# Fitting a minibinder to a DUF1273 protein

The surface our binder covers is formed by an exposed helix, the loop after it and the neighbouring strands, with aromatic side chains in the middle and charges around the rim. It belongs to our target, a DUF1273 domain-containing protein from Actinomycetes.

Target sequence: MTRIGITGHQGLPAEAVPYVTQRVRGILTKTAPPLIGYGCLAEGADQLFAHELLDAGGELHVVIPAEGYDGTFSDTDKGTYFALLYKATSVTRLPFEAPSEKAYDAAGQWVTKHCETLIAVWDGQPARGLGGTADAVAHARKLGRTVQVVWPDGVHRA

Starting minibinder, 66 residues: MIYDFSDEEFDAILAKVFAEHPEMARVFQKHAGNREFNRKIRRLFKEYGEDKEEFVEQLKELLEEV

Backbone model:
């Protein structure tokens, strides 16, 4: 059993999506059952991972960073968020009263603590603030987790 | 599939319902991941997946019960 976490950019350029999808699917296919995944269902990388995980027959475990997290989504992405959420095997709700960089950082730390492998859909650039993909990668490396960085060459994050 | 709708169709239904009823979205988020709640949601999709209006009414009733 291998526990896989997801972290990654919310703004995935359309040109990155096929590459990222193929890489994520490849990682999941190489993982022996039971396939167990952890994430926050954020727009972009998280939701892409959740779809691929569920399609592969895996268990989805969701972390909700804060109260009001649903309010951070557009109407379209909110529907996708809830559609994925009810398919989760478990949901962990962190005790933050509102979405914030601090809440997102705590969620990233939670995911990295619970996985053996972290998939990072990440362009390799420094954090633009607290609680982003670079922070989660740094935390995973500090804990000695395996990090698999996924990003197509020559593509700029949105 | 346990229902007739594609995933995209259900995403659209949920987005519309929760945009119109934010209180329902909050209740749904509060209970999602609970095994019994998830089972009830899956049952609603199975029983009412061909009737969007009835699905919405049944979802509303379920969320008022929890």
């Amino acid at each position: 059993m291998t526990r896989i976490g997801i972290t990654g950019h919310q703004g995935l350029p359309a040109e990155a999506v096929p590459y990222v999808t193929q890489r994520v699917r490849g990682i999941l296919t190489k993982t022996a059952p039971p396939l167990i995944g952890y994430g926050c269902l954020a727009e972009g990388a998280d939701q892409l991972f959740a779809h691929e995980l569920l399609d592969a027959g895996g268990e989805l475990h969701v972390v909700i960073p804060a109260e009001g997290y649903d309010g951070t989504f557009s109407d379209t992405d909110k529907g996708t968020y809830f559609a994925l959420l009810y398919k989760a095997t478990s949901v962990t709700r962190l005790p933050f009263e509102a979405p914030s960089e601090k809440a997102y950082d705590a969620a990233g730390q939670w995911v990295t603590k619970h996985c053996e492998t972290l998939i990072a859909v990440w362009d390799g650039q420094p954090a633009r603030g607290l609680g982003g993909t670079a922070d989660a990668v740094a935390h995973a490396r500090k804990l000695g987790r395996t990090v698999q960085v996924v990003w197509p060459d020559g593509v700029h994050r949105a | 599939m346990i229902y007739d709708f594609s995933d995209e169709e259900f995403d659209a239904i949920l987005a519309k319902v929760f945009a119109e009823h934010p209180e329902m979205a909050r209740v749904f988020q509060k209970h999602a991941g609970n095994r019994e709640f998830n089972r009830k949601i899956r049952r609603l999709f199975k029983e009412y997946g061909e009737d969007k209006e009835e699905f919405v009414e049944q979802l509303k009733e379920l969320l008022e019960e929890v």

Every structure and binding outcome here is a computer prediction, with nothing measured in an assay. Each step makes a mutation in the template, meaning the best binder so far.

## The target helix and its flanks

Will N38I, in the binder's third helix, let it engage the target more strongly? Yes, more strongly, by prediction. Asparagine hydrogen-bonds to the backbone of target Y86 and A88, whereas isoleucine rests against Y86. Elsewhere, binder Q29 gains contact with target L85, and binder F45 loses target Y86. Nonpolar packing seems worth more here than hydrogen bonds that water could also supply. N38I joins the template.

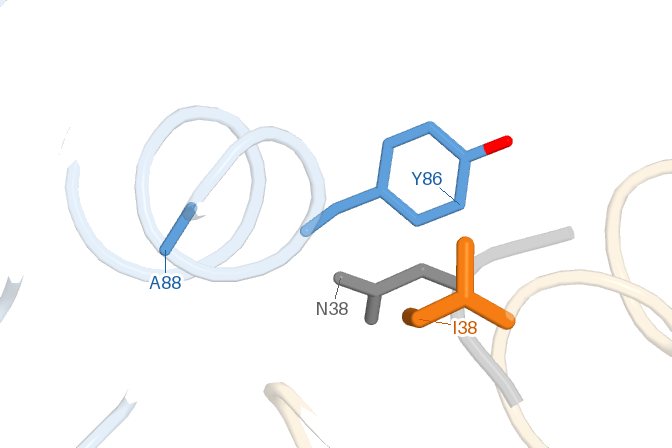
N38I beside target Y86 and A88, with the old side chain gray, the new one orange and target residues blue. In every panel, a dashed line is a polar contact in that particular model; the text goes by what most predictions agree on, which may be fewer bonds.

Does Q29E, in the second helix, strengthen binding? No, predicted binding gets weaker. Glutamine hydrogen-bonds to target D70 and Y81. Glutamate keeps the Y81 bond but loses the one to D70, and sets a negative charge beside that aspartate. Repulsion is the likely cost, and Q29 stays.

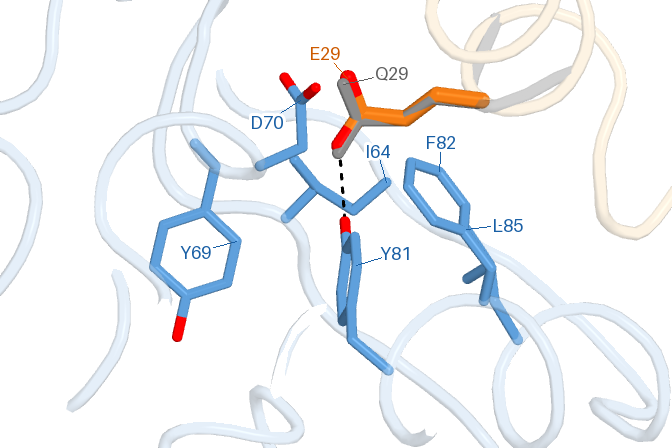
Q29E among target I64, D70, Y81 and L85.

Can you tell me what F18A, in the first helix, does to affinity? It lowers predicted affinity sharply. The binder's phenylalanine lies against target F82, and with alanine the complex cannot be modelled reliably. Presumably a methyl group cannot fill the space a ring leaves. F18 stays.

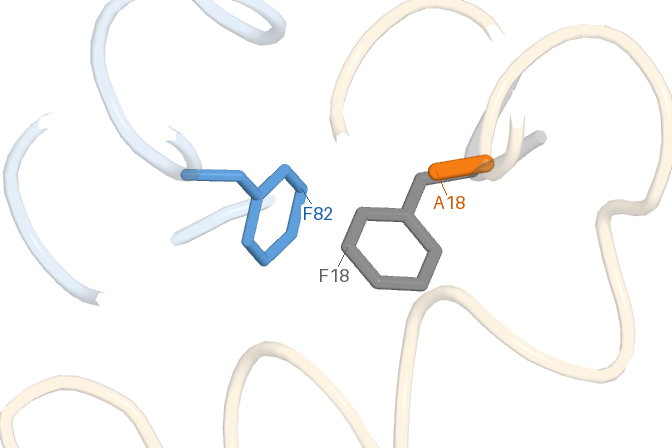
F18A near target F82, with the variant laid onto the template's pose.

How does A32E, in the loop after the second helix, change affinity? It probably lowers it greatly, the prediction says. Alanine touches target L85 while its backbone hydrogen-bonds to target R93. Glutamate yields no trustworthy pose, so we can only infer that a long, charged side chain fits poorly, even with an arginine nearby. We keep A32.

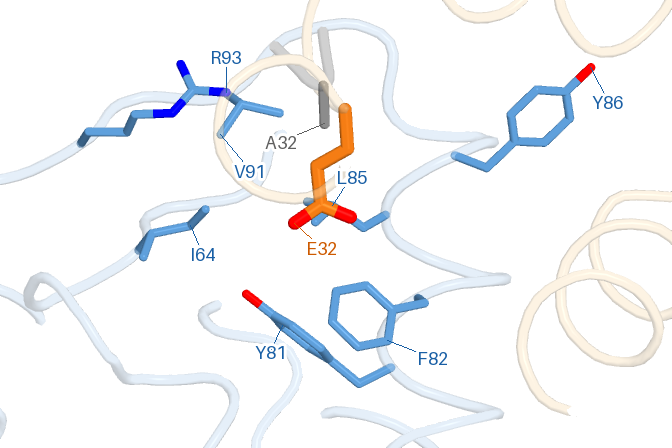
A32E laid onto the template's pose, near target L85, Y86, V91 and R93.

## The binder's N-terminus and first two helices

What would you expect from M1Y, at the very start of the binder? Expect roughly unchanged binding. Methionine only grazes target Y86, and tyrosine finds no lasting partner, while binder Q29 trades target I64 for F82. A large ring apparently adds little at the fringe, and the template keeps M1.

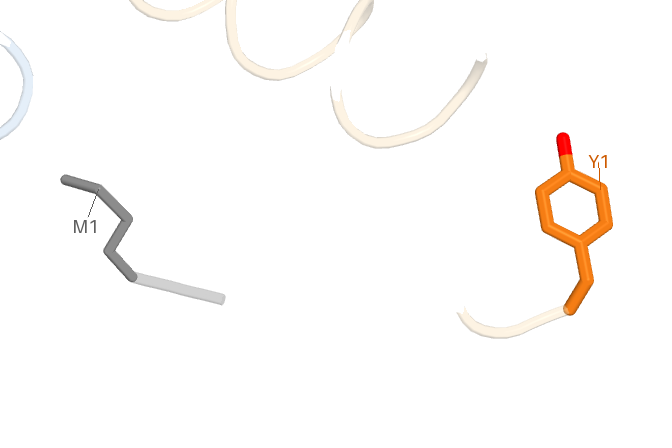
M1Y with the old binder laid onto the new pose, and no target residue close enough to draw.

Should we expect Q29V to boost binding? No, expect essentially no change. Valine gives up the hydrogen bonds to target D70 and Y81 and the surrounding packing, retaining only the backbone bond to target R93. The contacts do not explain why this costs so little, but glutamine's side-chain bonds appear replaceable. Q29 remains.

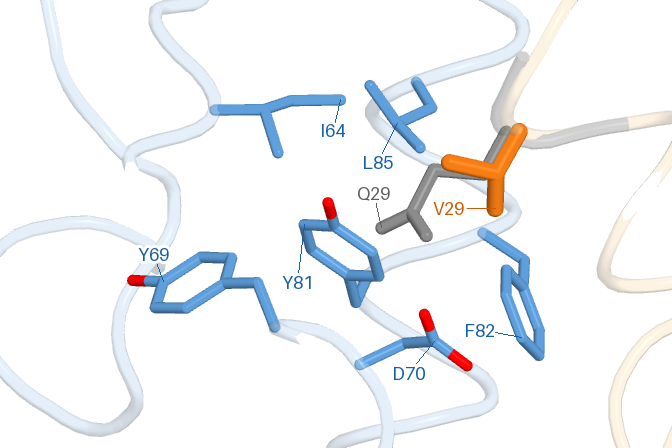
Q29V with target I64, D70, Y81 and L85.

Will F10E, in the first helix, give a firmer hold on the target? Yes, the modelled hold is firmer. Phenylalanine packs against target Y86, and glutamate hydrogen-bonds to it instead. Tyrosine offers a hydroxyl as well as a ring, so a polar partner may suit this side of it. The template becomes F10E/N38I.

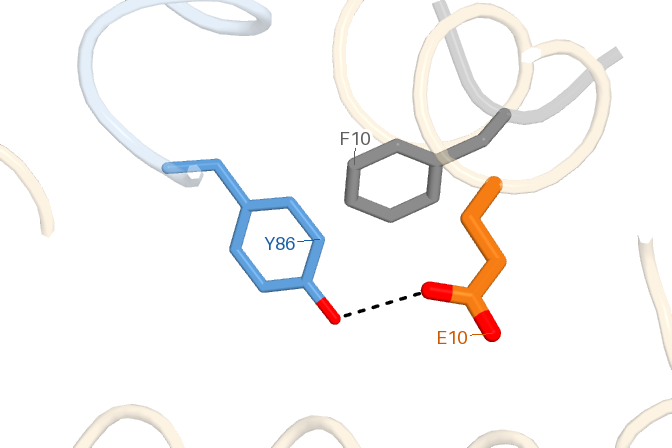
F10E beside target Y86.

## Around target L85, R93 and D70

Does A32D strengthen binding? No, computed binding gets far weaker. Where alanine sits against target L85 with its backbone bonded to target R93, aspartate leaves the binder without a dependable placement. It is shorter than glutamate, yet may still be too large or too polar for so close an approach. A32 stays.

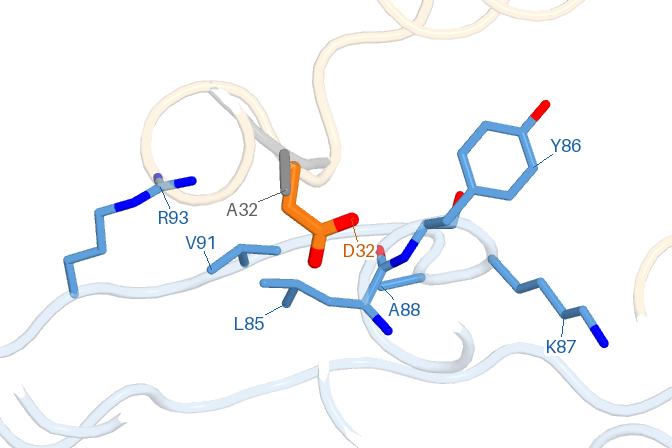
A32D laid onto the template's pose, near target L85, Y86, V91 and R93.

What does Q29Y do to affinity? It lowers it steeply in the prediction. Tyrosine adds packing against target I64 and L85 and keeps the bonds to target Y81 and R93, but loses the bond to target D70. Valine lacks that bond too without suffering, so the ring's bulk is the likelier trouble. Touching more of the target need not mean fitting it better, and we keep Q29.

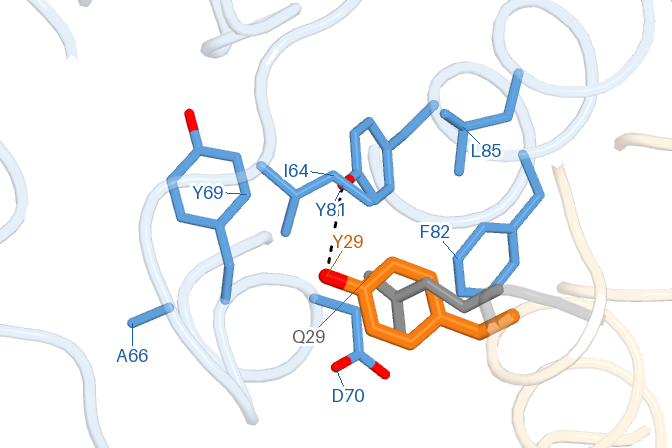
Q29Y among target I64, D70, Y81, F82 and L85.

How does Q29S change affinity? It probably lowers it, by prediction. Serine loses glutamine's contacts with target D70, Y81 and F82, leaving the backbone bond to target R93. Valine shows the same pattern on an earlier template, so contacts alone cannot separate them; perhaps its extra nonpolar surface helps. The template is unchanged.

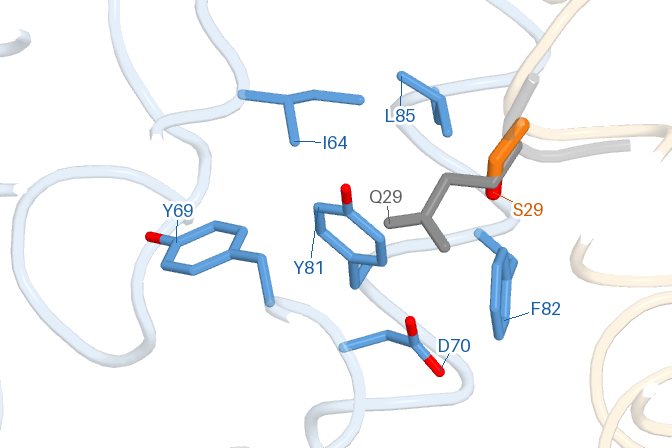
Q29S with target D70, Y81 and F82.

## The end of the target helix

What would you expect if we made I38F? Expect much weaker binding. Both side chains lean on target Y86, and the variant even gains a salt bridge from binder D7 to target K87, so the contacts leave the drop unexplained. Set beside asparagine and isoleucine, phenylalanine suggests that this spot suits a nonpolar group of limited size. I38 stays.

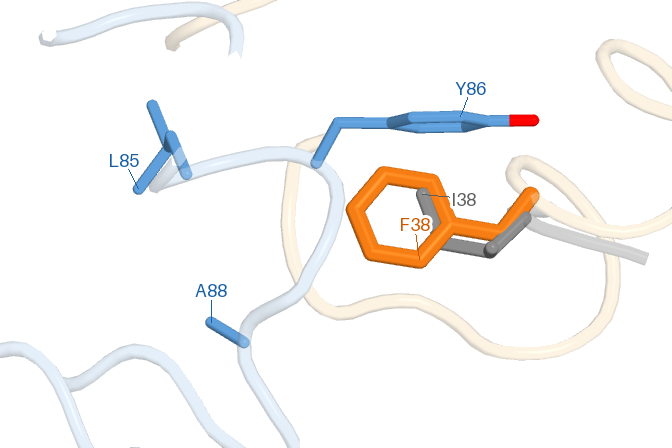
I38F beside target L85, Y86 and A88.

Should we expect I41Y, one turn along the third helix, to boost binding? No, expect a steep decline. This isoleucine also meets target Y86, and with tyrosine no convincing complex emerges. The larger ring may crowd the target or disturb the binder's own helices. We keep I41.

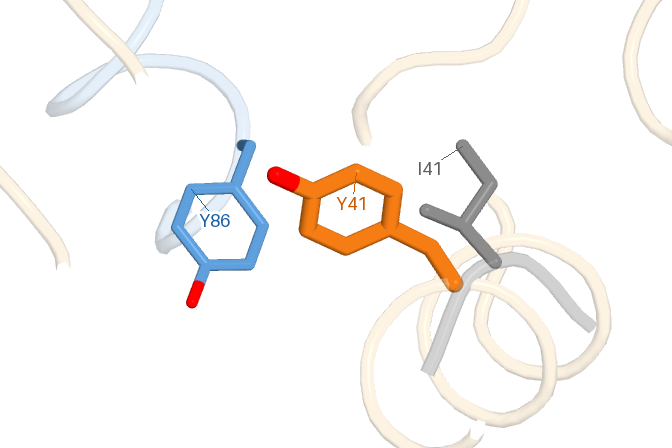
I41Y near target Y86, laid onto the template's pose.

Will A32L let the binder engage more strongly? No, far less strongly, as modelled. Leucine might seem a natural partner for target L85, but alanine's close fit there gives way to an uncertain pose. Since acidic and nonpolar replacements fare alike, size is the simplest shared explanation. A32 remains.

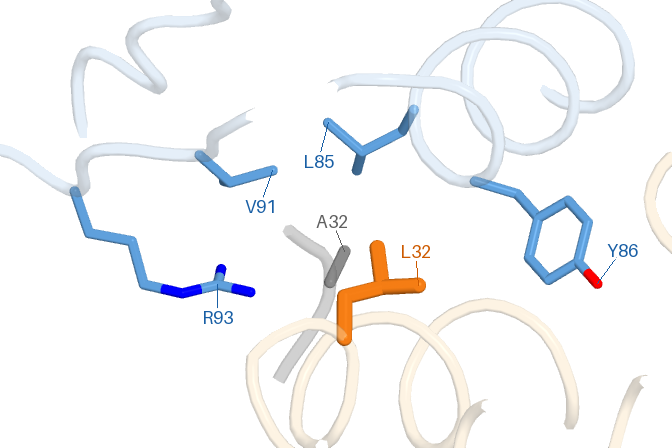
A32L laid onto the template's pose, near target L85, Y86, V91 and R93.

## Along the target helix

Does A19V, in the first helix, strengthen binding? Yes, it strengthens predicted binding. Alanine makes no consistent contact, whereas valine reaches target D75 and K78. Charged residues have carbon atoms to pack against too, and valine plausibly uses them to extend the interface. The template becomes F10E/A19V/N38I.

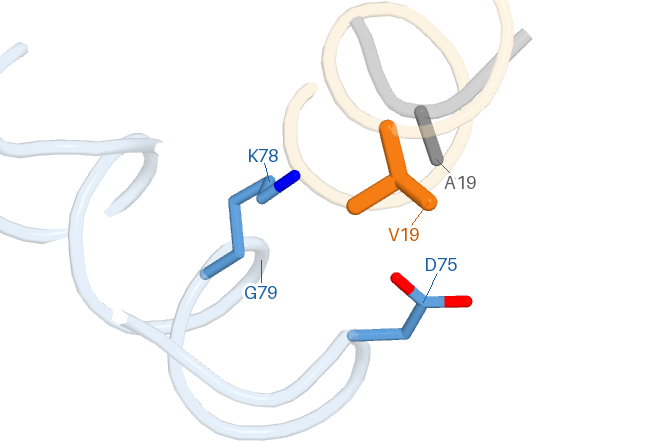
A19V beside target D75, K78 and G79.

Can you tell me what L14A, in the same helix, does to affinity? It lowers the computed affinity. Leucine touches target Y86, and alanine falls short. Binder D11 picks up target Y86 and K87, and binder A15 picks up target A83, but binder V19, Q29 and F45 lose packing against target D75, Y81 and Y86, respectively. The binder seems to resettle less snugly, so L14 stays.

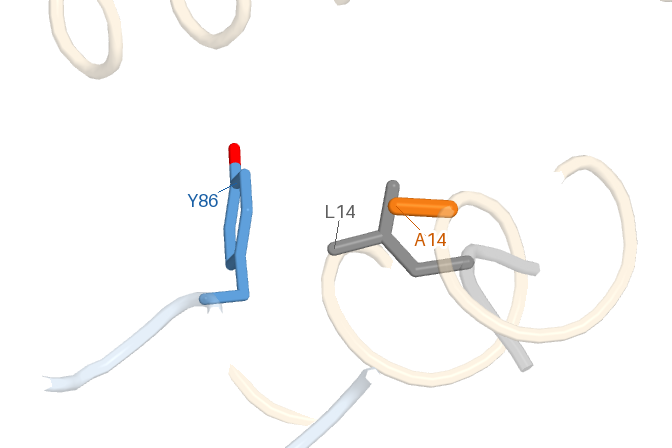
L14A beside target Y86.

How does Q29W change affinity? It probably lowers it a great deal, according to the prediction. Tryptophan lies against target I64, E67 and R93 and keeps the backbone bond, but abandons target D70, Y81 and F82. Meanwhile binder R42 gains contact with target Y86 as binder F45 loses it. As with tyrosine, the ring appears too bulky for glutamine's place. Q29 stays.

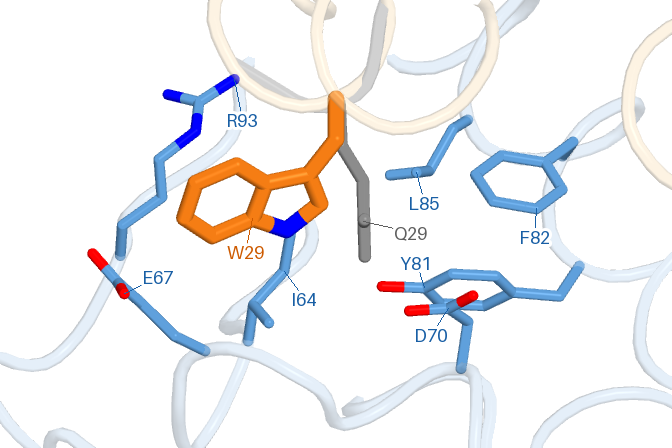
Q29W among target I64, E67, D70, Y81 and R93.

## The whole interface

The best design is F10E/A19V/N38I. Its interface is modelled with confidence, and its predicted binding is far better than that of the starting binder.

Final sequence: MIYDFSDEEEDAILAKVFVEHPEMARVFQKHAGNREFIRKIRRLFKEYGEDKEEFVEQLKELLEEV

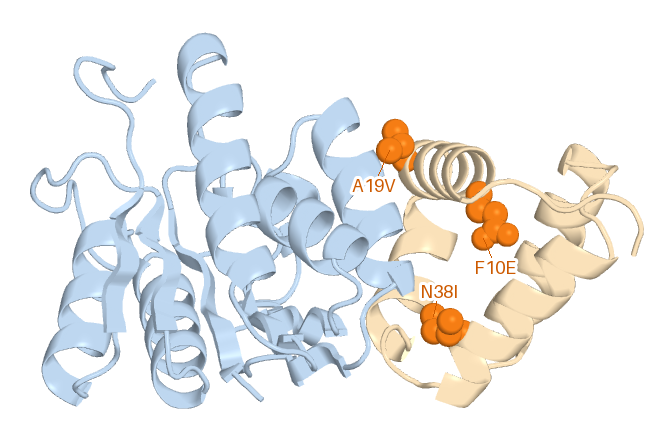
The final complex, with the target pale blue, the binder pale orange and the side chains of F10E/A19V/N38I as orange spheres.

So what does this target want? The predictions favor nonpolar cover for its aromatic residues: binder F18, A25 and F28 against target F82, and binder L14, F28, I38, I41 and F45 around target Y86. They favor valine at binder position 19 and glutamate at 10, although the glutamate's hydrogen bond is not a steady feature of the final model. Near target R93, which bonds to the backbone of binder residues 29, 30 and 32, they favor a small alanine at 32 and glutamine at 29, with valine about as good there.

They argue against trimming binder L14 or F18 to alanine, putting aromatic rings at binder positions 29, 38 or 41, enlarging 32, or using serine or a negative charge at 29, next to target D70.